# A nanobody against a Mesoflavibacter endonuclease domain

The target is an endonuclease domain-containing protein from an unclassified Mesoflavibacter; this sequence may be one domain of it.

Target: MYRKRIHSKTELKGLRAELRQSLTPAEAFLWSHLKAKQFHDLRFNRQHSIGYYIVDFYCAKLKLIIELDGEVHNNAVQAEKDQLRTNYLNSLGYTVIRFENKMVFDNLTSVFRSLEEYIS

The binder is a 122-residue nanobody, numbered sequentially rather than by an antibody scheme.

Starting design: QVQLQESGGGLVQPGGSLRLSCSASGSISGMFSMGWYRQALGKQRELVANILSSGSTSYIDSVKGRFTISRDNAKNMVYLQMNSLKPEDTAVYFCNAFVLNAENPDLSELYWGQGTQVTVSS

Predicted structure:
Amino acid sequence: MYRKRIHSKTELKGLRAELRQSLTPAEAFLWSHLKAKQFHDLRFNRQHSIGYYIVDFYCAKLKLIIELDGEVHNNAVQAEKDQLRTNYLNSLGYTVIRFENKMVFDNLTSVFRSLEEYIS
Amino acid sequence: QVQLQESGGGLVQPGGSLRLSCSASGSISGMFSMGWYRQALGKQRELVANILSSGSTSYIDSVKGRFTISRDNAKNMVYLQMNSLKPEDTAVYFCNAFVLNAENPDLSELYWGQGTQVTVSS
Repeated sequence: MYRKRIHSKTELKGLRAELRQSLTPAEAFLWSHLKAKQFHDLRFNRQHSIGYYIVDFYCAKLKLIIELDGEVHNNAVQAEKDQLRTNYLNSLGYTVIRFENKMVFDNLTSVFRSLEEYIS
Repeated sequence: QVQLQESGGGLVQPGGSLRLSCSASGSISGMFSMGWYRQALGKQRELVANILSSGSTSYIDSVKGRFTISRDNAKNMVYLQMNSLKPEDTAVYFCNAFVLNAENPDLSELYWGQGTQVTVSS
């Protein structure tokens, strides 16, 4: 039995399809560099379901989640939601790394160096 | 299908200059971004400079003030002017284009040139 805030399996499939149609330019750009094991022979998935949430990018081998954010928000409600999301994903054993969309275009090398810290 | 062709690489002494050129088989005015990447022997390919369709440019710290990226939409060309070259700049340089598909972002594509060697001899 799922809670109201928990997506059913069918809802998650529909939402993933809808999210594919609305990807940001930054998400599309980062994906073009990660797909097909281009980055350290690691398999990434995008728009992937993990528990209650759909995450931007996910690497199972590293238990690493990558999230792209458009802007820093000074919104206490949004900050609380982000923390609840992170706490939940952490409790499942995942590490969450967030980057601003601007960083992906401006300093992709720094994005990759941050990810490399999780490659043993 | 977009094909990219680099030219202008070569051997240069430290402190020298080179200008890399990249020609595209299609119009670059519709490309969301174009960039120059480099790969030194035994290292990962890294973004060096990027230019967006808006005209906004960005550079990694190690080349700021020395390298300038530009694009000429009428000629379908992107350039990398490299001044004050250092041995650390020795690498194969690749032109790159990112074509965003606004109607279906999953169809967005990244295109690469074949690369051109830049060697800065000490």

The site spans two largely helical stretches of the target, Leu23 to Asp41 and Phe105 to Arg113. The nanobody meets it with its framework and all three binding loops, CDR1 to CDR3. Every complex here is a computed model, and every outcome a prediction rather than a measurement. Each round compares a mutation with the baseline, the best design so far.

## Round 1: Asp106 to Pro

The binder's Asp106, in CDR3, forms a salt bridge with the target's Arg46. Replacing it with proline is predicted to be neutral, and the baseline stands.

Pro106 lies against the target's Ser22 and Leu23, and the nanobody shifts. Binder Ser33 reaches target Phe29, and binder Leu47 trades its backbone hydrogen bond to Thr109 for packing with Thr109 and Phe112. Binder Phe32 and Glu46 lose touch with Pro25 and Thr109, respectively. Gains and losses appear to cancel.

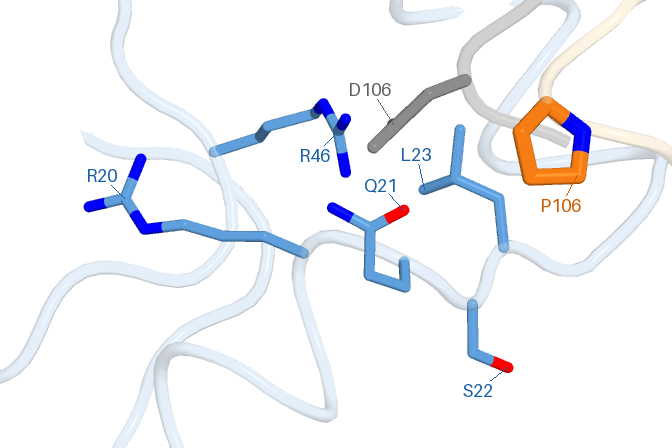
Asp106 to Pro near target Ser22, Leu23 and Arg46, with the old side chain gray, the new one orange and target residues blue. In every panel, a dashed line is a polar contact in that particular model; the text follows the consensus of the predictions, so the two can differ.

## Round 2: Leu52 to Tyr

Leu52, in CDR2, rests on the target's Phe105. With tyrosine here, the design ranks far worse and is discarded.

No reliable binding geometry emerges. A long, rigid ring with a polar tip may not fit where leucine meets the phenylalanine.

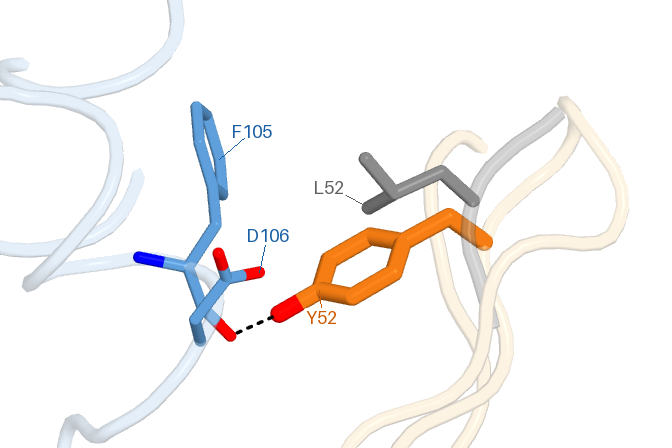
Leu52 to Tyr beside target Phe105 and Asp106.

## Round 3: Leu100 to Ile

In CDR3, Leu100 sits against the target's Pro25. Isoleucine is predicted to be strongly deleterious, so leucine stays.

The model cannot place this variant with confidence. Isoleucine is the same size as leucine but branches at the β-carbon, next to the backbone, which may disturb the loop or its fit against Pro25.

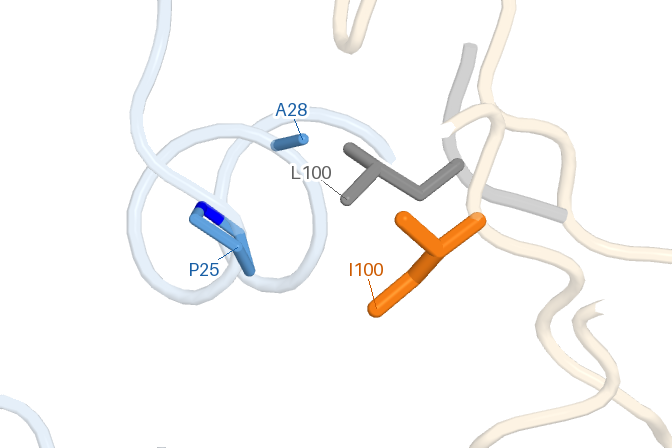
Leu100 to Ile beside target Pro25 and Ala28.

## Round 4: Leu110 to Ser

Leu110, late in CDR3, covers the target's Phe29, Ser32 and His33. The serine variant ranks about level with the baseline and is not adopted.

Ser110 only grazes the target's Ser32 and Lys35. The nanobody shifts, with the same gains and losses elsewhere as in round 1, which may make up for the missing hydrophobic contact.

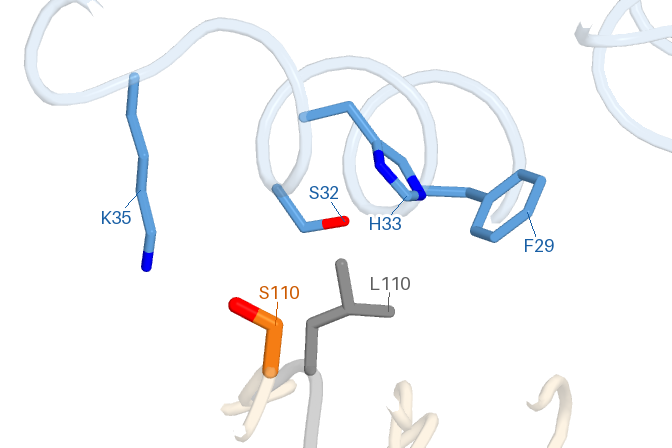
Leu110 to Ser near target Phe29, Ser32, His33 and Lys35.

## Round 5: Leu100 to Val

Valine now replaces the CDR3 leucine that touches the target's Pro25. Predicted affinity decreases sharply, and the mutation is dropped.

Again the complex has no dependable arrangement. Valine is shorter than isoleucine but shares its β-branch, strengthening the suspicion that bulk near the backbone is the problem.

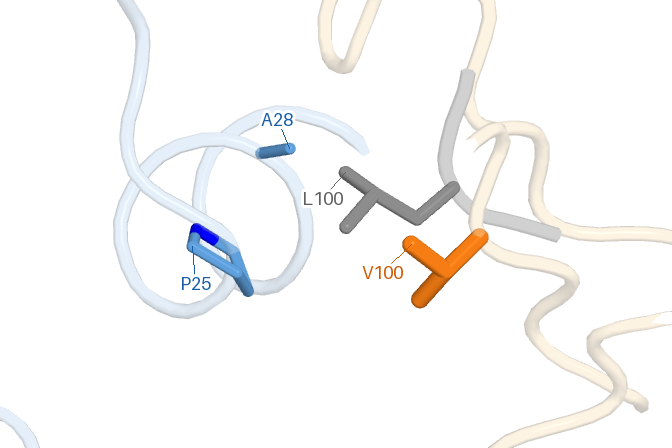
Leu100 to Val beside target Pro25 and Ala28.

## Round 6: Leu110 to Pro

The leucine lying over the target's Phe29, Ser32 and His33 becomes proline. This design is predicted to bind far more weakly and is set aside.

Its position on the target is uncertain. Since serine is tolerated, lost leucine contacts are an unlikely explanation. More probably, proline's restricted backbone and missing amide hydrogen distort CDR3.

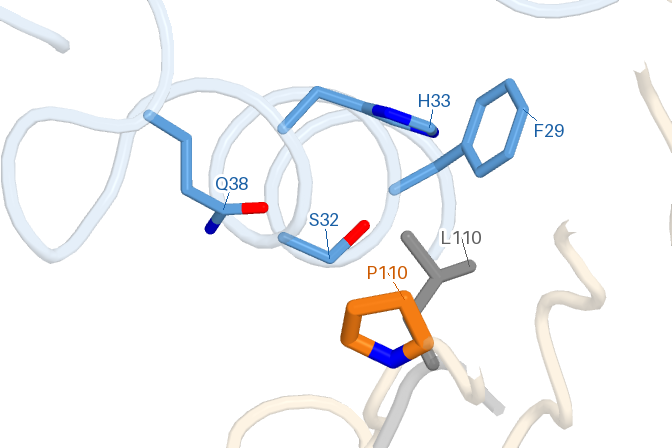
Leu110 to Pro near target Phe29, Ser32, His33 and Gln38.

## Round 7: Asp106 to Ala

Alanine replaces the binder aspartate that pairs with the target's Arg46. Predicted affinity increases, and this design becomes the baseline.

Ala106 packs against the target's Leu23, while binder Phe98 gains contact with Ser32. Exposed salt bridges often contribute little, because both charges must shed water, and a methyl group may suit Leu23 better. Proline also reaches Leu23 without a gain, perhaps because it constrains the loop.

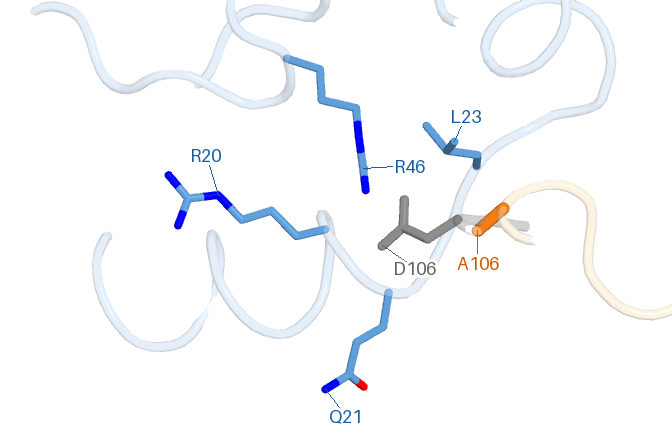
Asp106 to Ala near target Leu23 and Arg46.

## Round 8: Pro105 to Ile

In the new baseline, CDR3's Pro105 touches the target's Leu23, Thr24 and Pro25. Isoleucine leaves predicted affinity essentially unchanged, so proline remains.

Ile105 keeps Leu23 and Pro25 but loses Thr24. Either nonpolar side chain seems able to cover this patch.

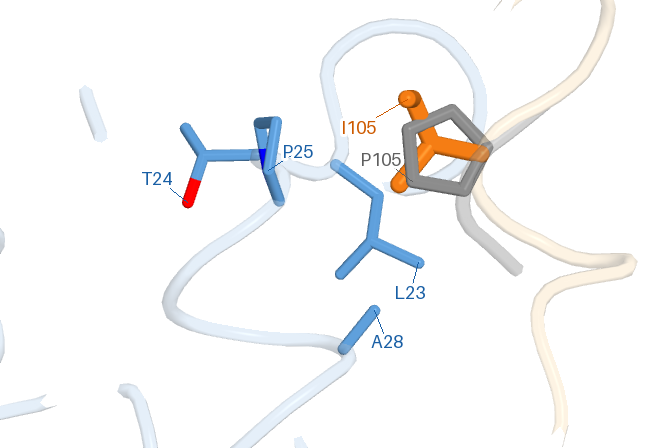
Pro105 to Ile beside target Leu23, Thr24 and Pro25.

## Round 9: Ser56 to Ile

Ser56, in CDR2, just brushes the target's Asp106. The isoleucine variant ranks better and is carried forward.

Ile56 now packs against that aspartate. Even a charged residue offers carbon atoms to lean on, and the larger side chain probably fills space that serine leaves open.

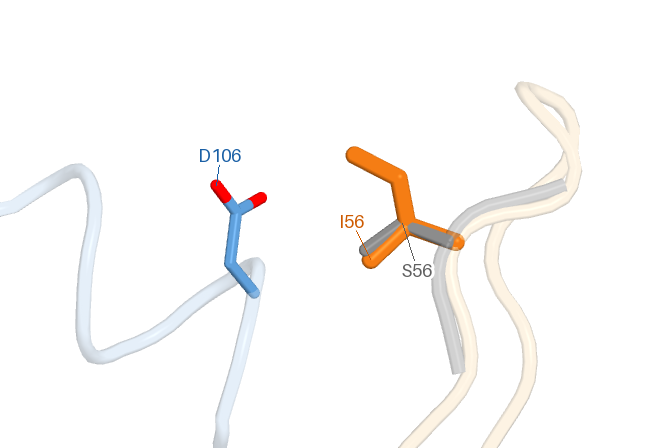
Ser56 to Ile beside target Asp106.

## Round 10: Ser58 to Asp

Nearby in CDR2, Ser58 now contacts the target's Asn107 and Thr109. Aspartate is predicted to be beneficial and joins Ala106 and Ile56 in the baseline.

Asp58 packs with the target's Asp106, Asn107 and Thr109, and hydrogen-bonds to the backbones of Leu108 and Thr109 and to the Thr109 side chain. Binder Tyr59 loses a backbone hydrogen bond to Thr109. Leu108 and Thr109 begin a helical segment, where backbone NH groups typically lack partners, so the carboxylate probably acts as a helix cap.

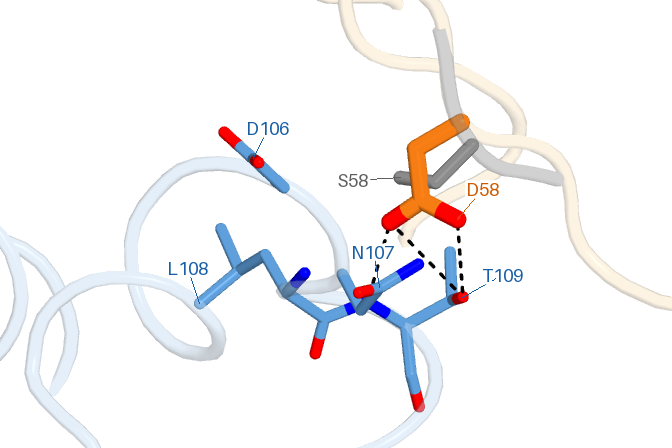
Ser58 to Asp beside target Asp106, Asn107, Leu108 and Thr109.

## Round 11: Val99 to Leu

Val99, in CDR3, has no lasting contact with the target. Leucine is predicted to be neutral and is not retained.

It makes no persistent contact either, so the extra carbon presumably adds nothing to the interface.

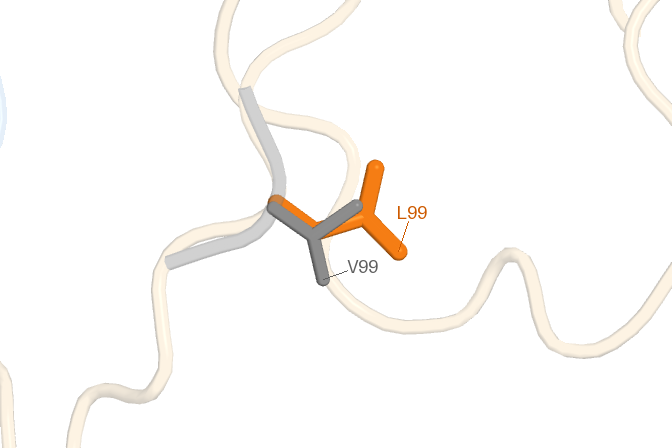
Val99 to Leu, with no target residue close enough to draw.

## Round 12: Asp58 to Tyr

Tyrosine replaces the CDR2 aspartate that hydrogen-bonds to the target's Leu108 and Thr109. The variant ranks far worse, and Asp58 is kept.

The model finds no convincing placement. Tyrosine cannot reproduce the compact carboxylate's bonds, and because the smaller serine does allow a complex, crowding by the ring probably contributes too.

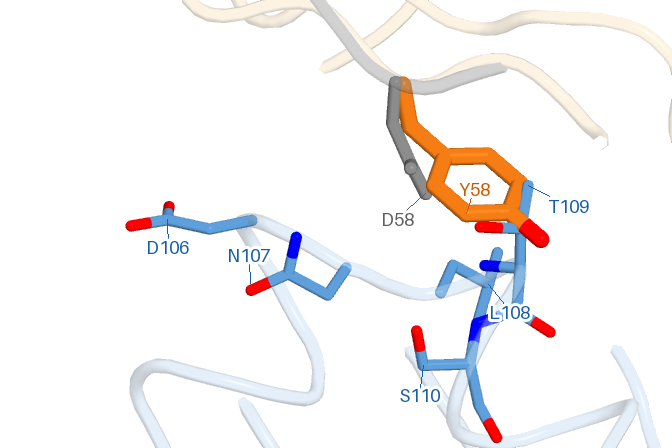
Asp58 to Tyr, laid onto the earlier design's pose, near target Asp106, Asn107, Leu108 and Thr109.

## Round 13: Met31 to Ile

Met31, in CDR1, does not consistently touch the target. With isoleucine, the design is predicted to bind about as tightly, and the baseline holds.

Ile31 also stays off the target, which likely explains the indifference.

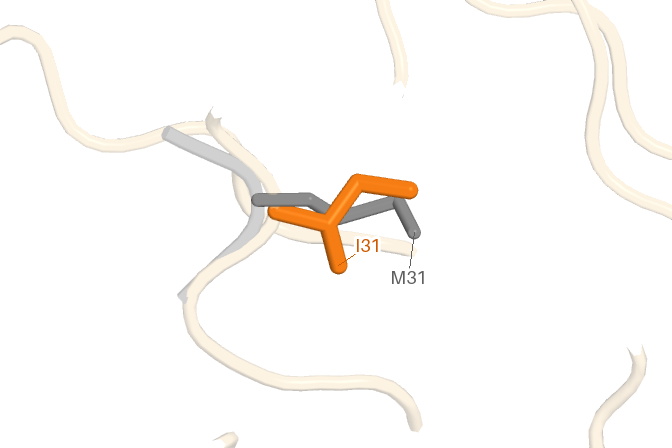
Met31 to Ile, with no target residue near enough to show.

## Round 14: Ala102 to Arg

Ala102 is another CDR3 residue without a regular target partner. Arginine makes no appreciable difference to predicted affinity and is left out.

Despite its length and charge, Arg102 finds no stable contact and probably remains in solvent.

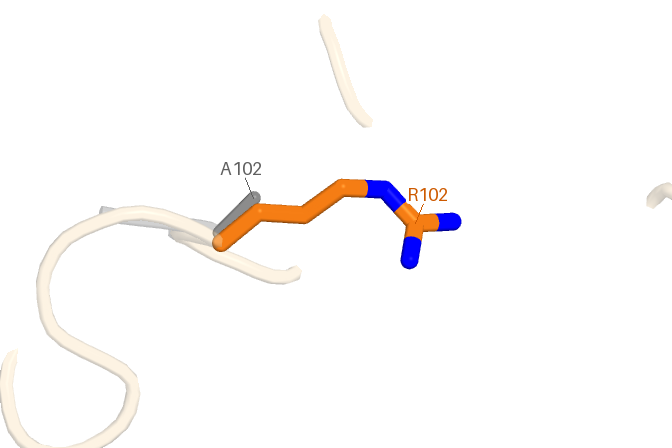
Ala102 to Arg, with no target residue within drawing range.

## Round 15: Leu100 to Met

Leu100, still against the target's Pro25, becomes methionine. The two designs rank about the same, and leucine is retained.

Met100 preserves the Pro25 contact. Like leucine, and unlike isoleucine or valine, methionine is unbranched at the β-carbon, suggesting that shape matters here beyond hydrophobicity.

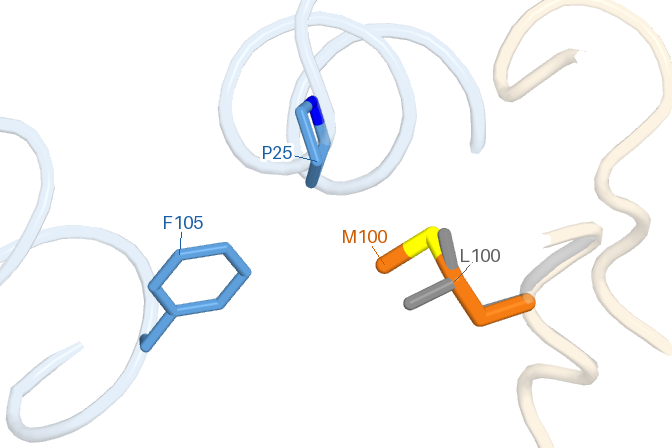
Leu100 to Met near target Pro25 and Phe105.

## The final design

The best design comes from round 10 and carries Asp106 to Ala, Ser56 to Ile and Ser58 to Asp. It ranks far better than the start, with a confidently modeled interface.

Final design: QVQLQESGGGLVQPGGSLRLSCSASGSISGMFSMGWYRQALGKQRELVANILSSGITDYIDSVKGRFTISRDNAKNMVYLQMNSLKPEDTAVYFCNAFVLNAENPALSELYWGQGTQVTVSS

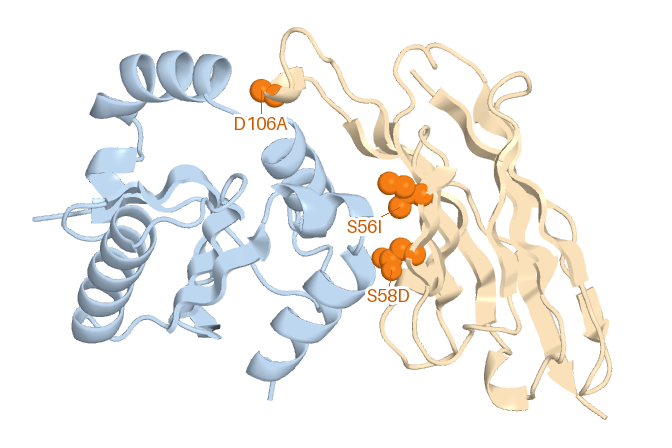
The final complex, with the target pale blue, the binder pale orange and side chains that differ from the start as orange spheres.

## What this target wants from a binder

Around the target's Phe105 to Thr109, the predictions favor a close-fitting CDR2: aspartate at binder position 58 to accept hydrogen bonds, isoleucine at 56 against the target's Asp106, and leucine at 52 on Phe105.

Along the target's Leu23 to Pro25, they favor nonpolar CDR3 residues: leucine or methionine at 100, proline or isoleucine at 105, and alanine at 106, even at the cost of a salt bridge.

Other modeled contacts go untested by mutation. Binder Phe98 covers Ala28, Phe29 and Ser32, and binder Phe32 meets Phe105. From the framework, Leu47 packs on Leu108, Thr109 and Phe112, Tyr37 and Trp112 hydrogen-bond to His33 and Gln38 respectively, and Asp61 pairs with Arg113.

The predictions argue against tyrosine at binder positions 52 and 58, β-branched residues at 100, and proline at 110, although serine is tolerated there. The mutations tried at 31, 99 and 102, which lack consistent target contact, offer no predicted gain.